Interviewer: A loop lysine on the target, a DUF3862 domain-containing protein from Lacticaseibacillus pantheris, sits among tyrosines and aspartates of our starting antibody Fv.

The target sequence is: MKTDRKNDITLDAYNKITTSTSYDDVNKQLGEPNSINESVFSGTTTLIAVYMNKDMTQFATITFTNNAVSSKTETNLK

The starting design is: VH: EVQLVQSGAEVKKPGASVKVSCKASGFTFTSGYYHWVRQRPGQGLEWIGWIYPGDGDTMFDPKFQGKARITVDASISTAYLELSRLRSDDTAVYYCSRFILDYWGQGTLVTVSS VL: AVVMTQTPLSLPVTLGQPASISCKSSQSLVASDGITNLNWFQQRPGQSPKRLIYLLYIRASGVPDRFSGSGSGTDFTLKISRVEAEDLGVYYCWQGMQKPPTFGQGTKLEIK

This is the structural model for those sequences.
């Protein structure tokens, strides 16, 4: 079952995401991502998730290393 | 597992209309944009327009305003492109895609000839 | 509307050599953090387009690391570090920062 991501994310919600937060916990806060890109290299899983608002100029990219936030960027979030 | 499956090829006469379908599976139909893209023979990709199924909001490239209509039927997870007053230069492959064009349908050839 | 101008329109290559494709926008696509909704697609002969790079630099799933995207402002580049036969086809840029979203006219990558 896929969770419907209907709500736009805010800059405030993005800012509350901290390093080491799990993928599931991020999604509880932001909803399901619009896209994910996963790779595994030498036992390390890297997942890049994009959370995009209805306005597609507004989005966040969150990278997870072994299920924990390792970096994040935002573009035009309010 | 994400799939966009389009309706089959169409042959139409000038002046007719056509409605192409794009059935989505493997994701929540109402959570993102659907796009339609045209490719005329030997030509590049042309963005036609989009629909956001959650609220029915649409936008079109000005070249297609009044020519194209985009609709959805959420009960069957399907987006539609309707083209009116077909001309021979509307002959093209029409693609559907989602979000920021991450998955594409197989394309639907619409041929307009007398 | 924003015009995306690709150069070259045809790019003859020798297999194993690098290739570079330019996409220039008629208006700046600047956004916060220098990341923008600028995307690259590959269309092999007889196939649907496939997304290669999205949001400026992120490779789509299954895309080899010989592909990379970069740029800022109005100037964007797709690079292939070592061209393979499977890379032949037409490449398009697409921007989602200005309405309406627009494609470049395409660059055909072909054997010299």
């Amino acid at each position: 079952m896929k969770t419907d991501r209907k709500n736009d994310i805010t800059l405030d919600a993005y800012n509350k995401i901290t390093t080491s937060t799990s993928y599931d916990d991020v999604n509880k806060q932001l909803g399901e991502p619009n896209s994910i890109n996963e790779s595994v290299f030498s036992g390390t899983t890297t997942l890049i998730a994009v959370y995009m608002n209805k306005d597609m100029t507004q989005f966040a990219t969150i990278t997870f290393t072994n299920n924990a936030v390792s970096s994040k960027t935002e573009t035009n979030l309010k | 597992e994400v799939q966009l499956v389009q309706s089959g090829a169409e042959v139409k006469k000038p002046g007719a209309s056509v409605k192409v379908s794009c059935k989505a599976s493997g994701f929540t139909f109402t959570s993102g944009y659907y796009h339609w893209v045209r490719q005329r023979p030997g030509q590049g990709l042309e963005w036609i327009g989009w629909i956001y199924p959650g609220d029915g909001d649409t936008m079109f490239d000005p070249k297609f305003q009044g020519k194209a209509r985009i609709t959805v039927d959420a009960s069957i997870s399907t987006a539609y492109l309707e083209l009116s007053r077909l001309r021979s230069d509307d002959t093209a492959v029409y693609y559907c895609s989602r979000f920021i064009l991450d998955y594409w349908g197989q394309g639907t050839l619409v041929t307009v000839s007398s | 509307a924003v015009v995306m101008t690709q150069t070259p329109l045809s790019l003859p290559v020798t297999l194993g050599q690098p290739a570079s494709i330019s996409c220039k926008s008629s208006q700046s696509l600047v956004a916060s953090d220098g990341i923008t909704n600028l995307n690259w697609f590959q269309q092999r002969p007889g196939q649907s387009p496939k997304r290669l790079i999205y949001l400026l630099y992120i490779r789509a799933s299954g895309v080899p690391d010989r592909f990379s995207g970069s740029g800022s402002g109005t100037d964007f580049t797709l690079k292939i570090s070592r061209v393979e036969a499977e890379d032949l086809g037409v490449y398009y840029c697409w921007q989602g920062m200005q309405k309406p979203p627009t494609f470049g006219q395409g660059t055909k990558l072909e054997i010299k």

How do they meet?

Designer: The heavy chain surrounds that lysine, target K54, and reaches target M56, while the light chain covers strands bearing target I48, V50 and F59. All structures and binding changes here come from a model's assessment of each variant's interface, so they are computed rather than measured. Numbering runs sequentially along each chain, and antibody residues are marked heavy or light.

Interviewer: What happens with heavy S31->K and light S61->E?

Designer: Predicted affinity decreases sharply. Heavy S31 grazes target N34, and lysine adds only glancing contact with target N7 and E32. Light 61 stays marginal to target N37. These contacts don't explain the loss.

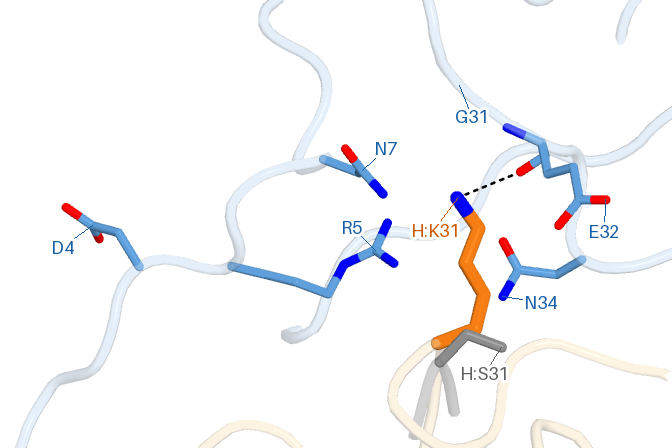
Heavy S31->K is shown near target N7, E32 and N34, with the old side chain gray, the new one orange and target residues blue. Throughout, dashed lines are the polar contacts of just the one model drawn; the text counts only contacts that most of the models share.

Interviewer: And heavy Y52->F with light S32->R?

Designer: That variant is a much poorer predicted binder. Either ring rests against target K54, and light R32 gains a salt bridge to target E74. Despite other gains, light N37 loses its hydrogen bond to the target M56 backbone and light M97 leaves target T57, suggesting a disturbed fit at that loop.

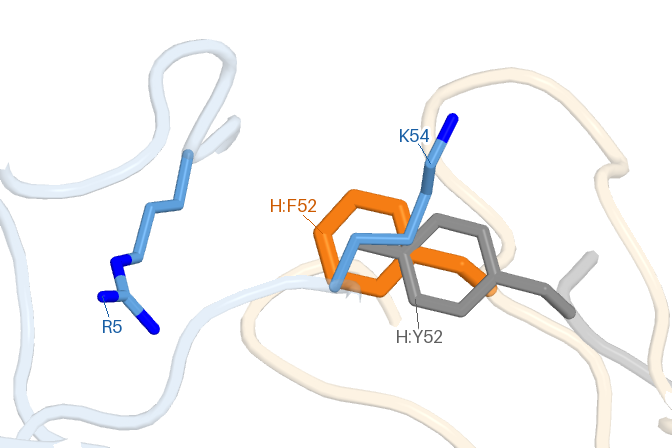
Heavy Y52->F appears beside target R5 and K54.

Interviewer: What about heavy S31->G with light I58->V?

Designer: The modelled interface deteriorates badly, and the antibody cannot be placed reliably. Light I58 lies against target I48, which valine may struggle to reach, while glycine could loosen CDR-H1.

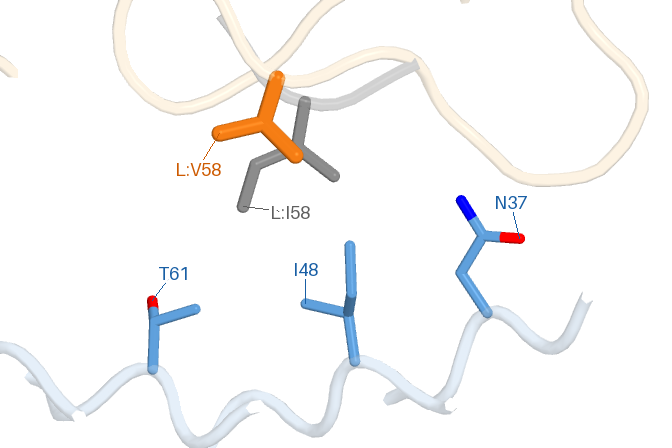
Light I58->V is overlaid on the earlier pose near target N37, I48 and T61.

Interviewer: How do heavy Y33->R and light S32->N fare?

Designer: They are predicted to be strongly deleterious. Heavy Y33 covers target K54 and M56, whereas light S32 has no stable partner. Arginine might repel the lysine, but the new arrangement is too uncertain to tell.

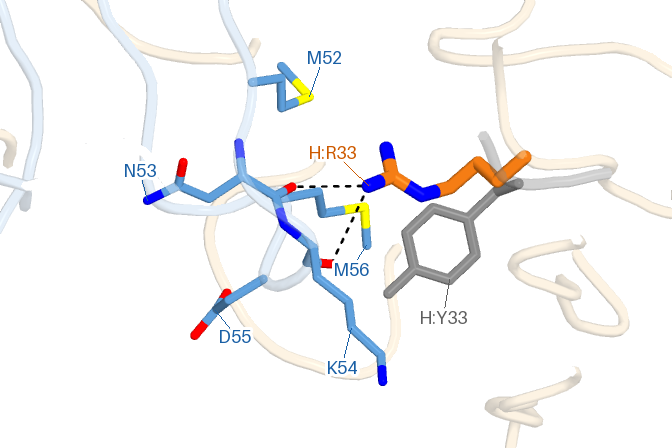
Heavy Y33->R is drawn with target M52 through M56.

Interviewer: Next come heavy T28->V, D55->E and D102->L, plus light I35->L.

Designer: Predicted affinity decreases steeply, with no dependable placement. The mutations alter heavy D55, which pairs with target K54, and light I35, which contacts target F59 and T73, but none can be blamed individually.

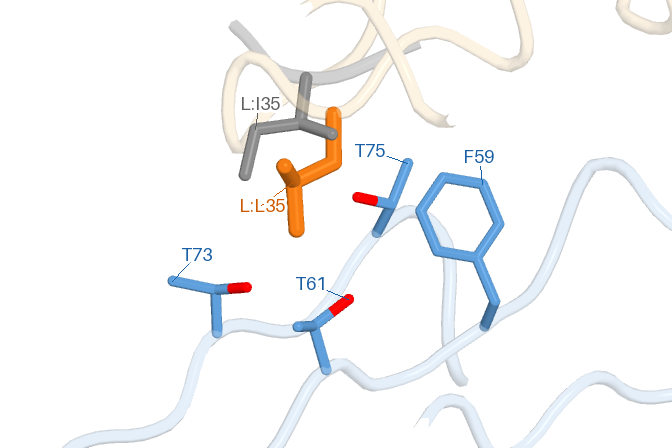
Light I35->L is superimposed on the earlier pose beside target F59 and T73.

Interviewer: What do light D33->K and A60->S do?

Designer: The modelled interface improves, making this the running best. Light D33 skirts target E74, acid beside acid, whereas lysine lies against it and forms a salt bridge. Light 60 still only brushes target N37, so charge reversal is the likelier explanation, though heavy F99 also gains contact with target V50.

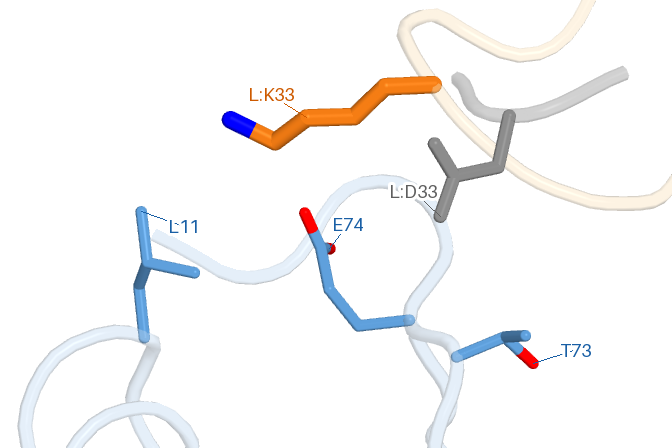
Light D33->K is shown with target T73 and E74.

Interviewer: On that background, what of heavy F99->Y with light G34->A, I35->V and M97->G?

Designer: The variant is predicted to bind much more weakly. Heavy F99 spans target N34, S35, V50 and M52, while tyrosine keeps only N34 and M52, perhaps because its hydroxyl fits poorly. Light A34 and V35 gain packing, but hydrogen bonds to target N34, N53 and N76 disappear elsewhere.

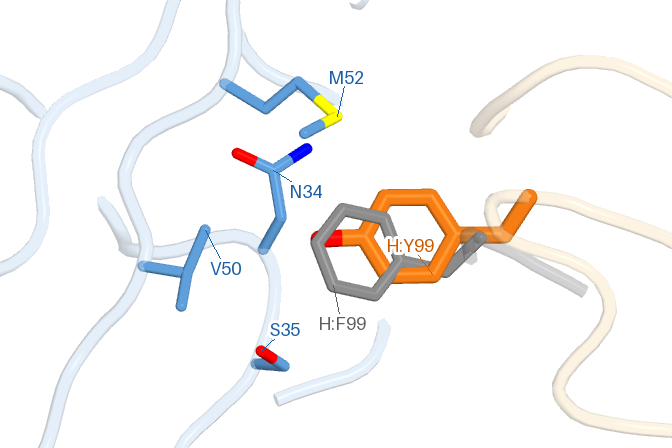
Heavy F99->Y appears among target N34, S35, V50 and M52.

Interviewer: And heavy Y33->N with light G96->A?

Designer: Predicted affinity increases, and both are carried forward. Asparagine gives up the ring's packing but keeps the hydrogen bond to the target K54 backbone. Heavy H35 and I100 now reach target M56, possibly because the smaller residue makes room. Light 96 remains peripheral, and the gain comes despite light K33 losing its salt bridge.

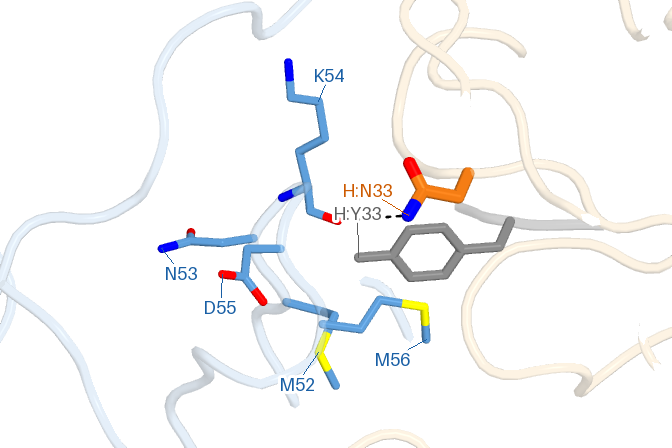
Heavy Y33->N is drawn beside target M52, K54 and M56.

Interviewer: What follows from heavy H35->L and light M97->L?

Designer: The result is a poorer predicted binder than the running best. Heavy 35 contacts target M56 either way, but light L97 only skims target T57, where methionine sat snugly. The branched side chain may lack the reach.

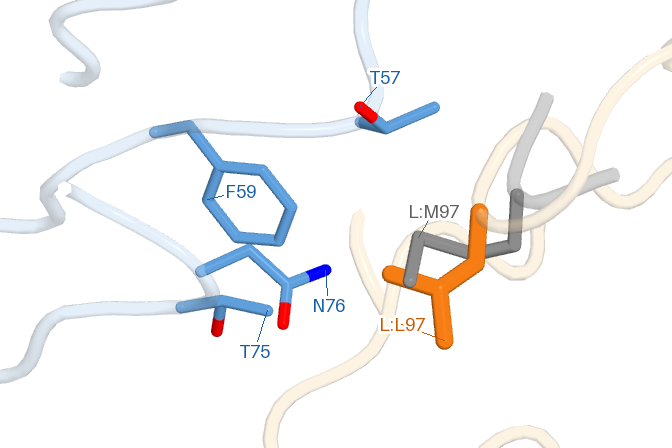
Light M97->L is shown near target T57, T75 and N76.

Interviewer: How about heavy D55->E and D57->R?

Designer: The modelled interface deteriorates severely. Both aspartates form salt bridges with target K54. The longer glutamate merely leans on it, arginine finds no lasting partner, and heavy N33 loses its hydrogen bond. The lysine appears to need well-placed negative charge.

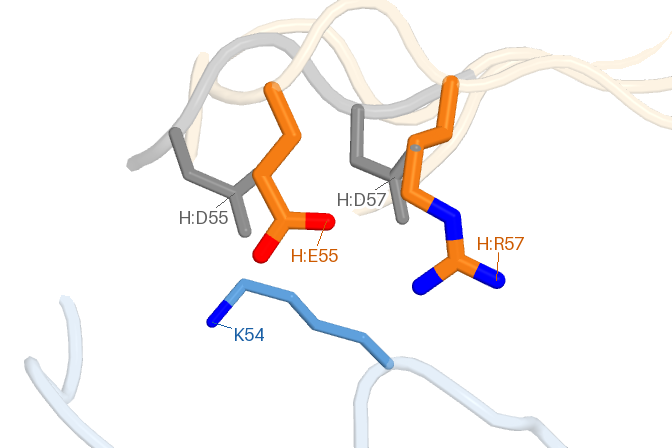
Heavy D55->E and D57->R appear with target K54.

Interviewer: Take heavy G54->N and I100->D with light N37->D and R59->I.

Designer: Predicted affinity decreases greatly, and the antibody docks differently. Heavy I100's contact with target M52 and M56 goes, as do the hydrogen bonds from light N37 to target M56 and light R59 to target N37. Both new aspartates pair with target K2 instead, with heavy D100 near the like-charged target E32. Charge probably suits the methionine patch poorly.

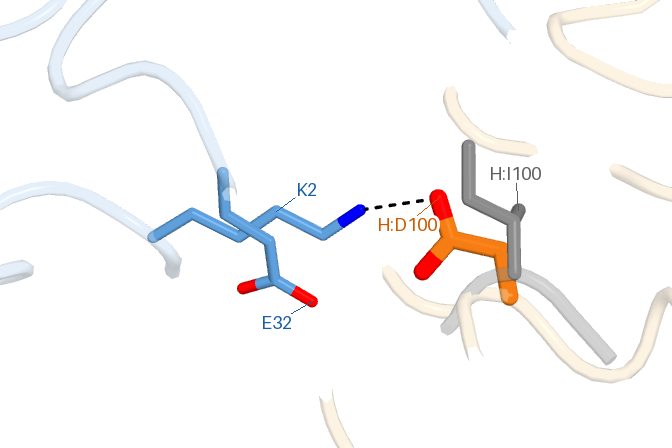
Heavy I100->D is shown near target K2 and E32, with the old binder overlaid on the new pose.

Interviewer: What about light A31->L, Y54->D, L55->Y and R59->K?

Designer: The set is predicted to be highly deleterious, leaving no trustworthy pose. Light Y54 rests on target S35, and light L55 on target V50 and F59. Replacing the ring with an acid or crowding that hydrophobic patch could be responsible.

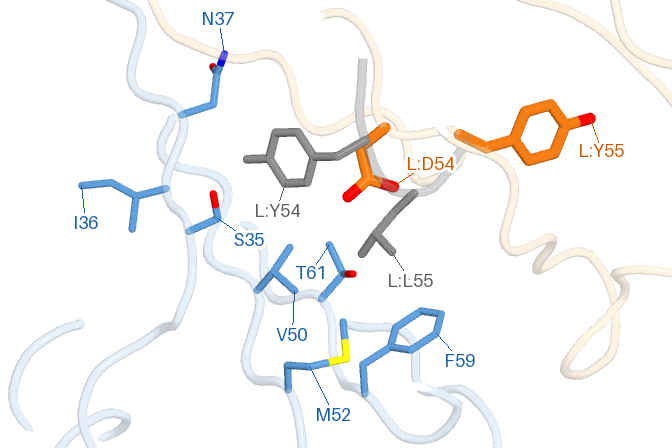
Light L55->Y and Y54->D are laid over the earlier pose near target S35, V50 and F59.

Interviewer: And heavy S31->T with light I58->F?

Designer: That pair is predicted to be about neutral, so the running best stands. Threonine trades a hydrogen bond to target E32 for packing. Phenylalanine sits more fully against target I48 and T61, but light R59 loses its backbone bond to target N37. The changes may cancel out.

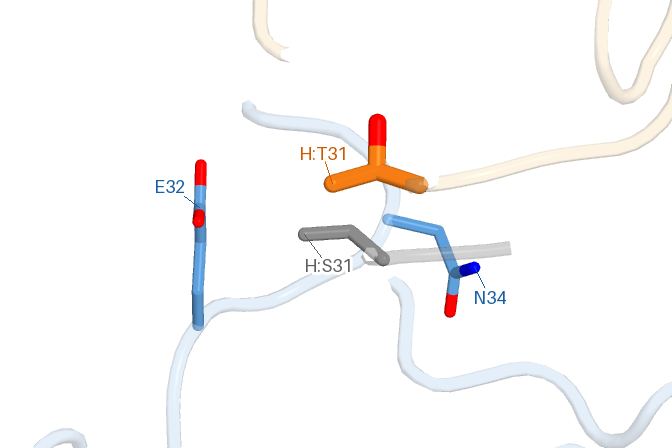
Heavy S31->T appears beside target E32 and N34.

Interviewer: How does heavy G32->N fare with light S32->N, I35->P and L56->T?

Designer: This variant is predicted to bind more tightly and becomes the running best. Where the old residues made little or no contact, heavy N32 hydrogen-bonds to target N34 and light N32 to target N76. Amides can both donate and accept hydrogen bonds, which plausibly suits these sites, although light S32->N also featured in a losing trial with heavy Y33->R. Light P35 gives up packing against target F59 and T73 but keeps the backbone bond to target T75. Light 56 stays out of contact, and no single mutation can take the credit.

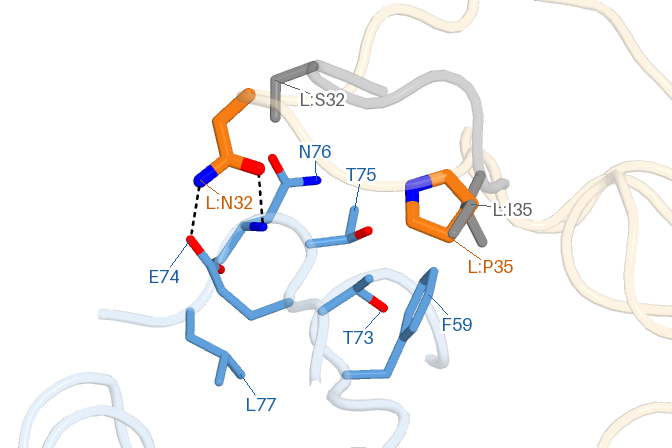
Light I35->P and S32->N are drawn with target F59, T73, T75 and N76.

Interviewer: What happens with heavy R98->F and D102->E plus light N37->S and Y54->K?

Designer: Predicted affinity decreases markedly. Heavy R98's hydrogen bond to the target N34 backbone is lost, as is light N37's to the target M56 backbone. Heavy F99 also leaves target V50 and M52. New bonds from light K54 to target S35 and N37 apparently cannot compensate.

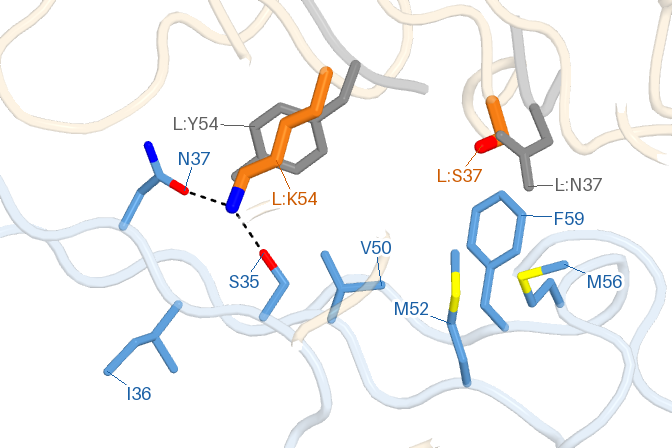
Light Y54->K and N37->S appear near target S35, N37, M56 and F59.

Interviewer: Which design is best overall?

Designer: The one carrying heavy G32->N and Y33->N with light S32->N, D33->K, I35->P, L56->T, A60->S and G96->A. It is a far better predicted binder than the start, with a confidently modelled interface.

Its sequence is: VH: EVQLVQSGAEVKKPGASVKVSCKASGFTFTSNNYHWVRQRPGQGLEWIGWIYPGDGDTMFDPKFQGKARITVDASISTAYLELSRLRSDDTAVYYCSRFILDYWGQGTLVTVSS VL: AVVMTQTPLSLPVTLGQPASISCKSSQSLVANKGPTNLNWFQQRPGQSPKRLIYLTYIRSSGVPDRFSGSGSGTDFTLKISRVEAEDLGVYYCWQAMQKPPTFGQGTKLEIK

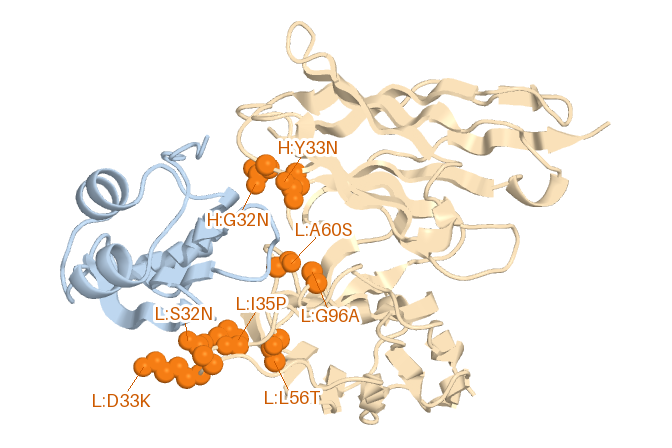
The final complex shows the target in pale blue and the binder in pale orange, with side chains that differ from the start as orange spheres.

Interviewer: So what does this target want from a binder?

Designer: The predictions favor aspartates at heavy 55 and 57 around target K54, and hydrophobic heavy F99, heavy I100 and light L55 over target V50, M52, M56 and F59. Around that core, they favor hydrogen bonds to the target's backbone: heavy N32 and R98 to target N34, heavy N33 to target K54, light N37 to target M56, and light N32 to target N76.

They argue against an acid at light 33 near target E74, arginine near target K54, charge on the methionine patch, and tyrosine at heavy 99 or light 55. Because the mutations come in groups, each of these preferences remains an inference.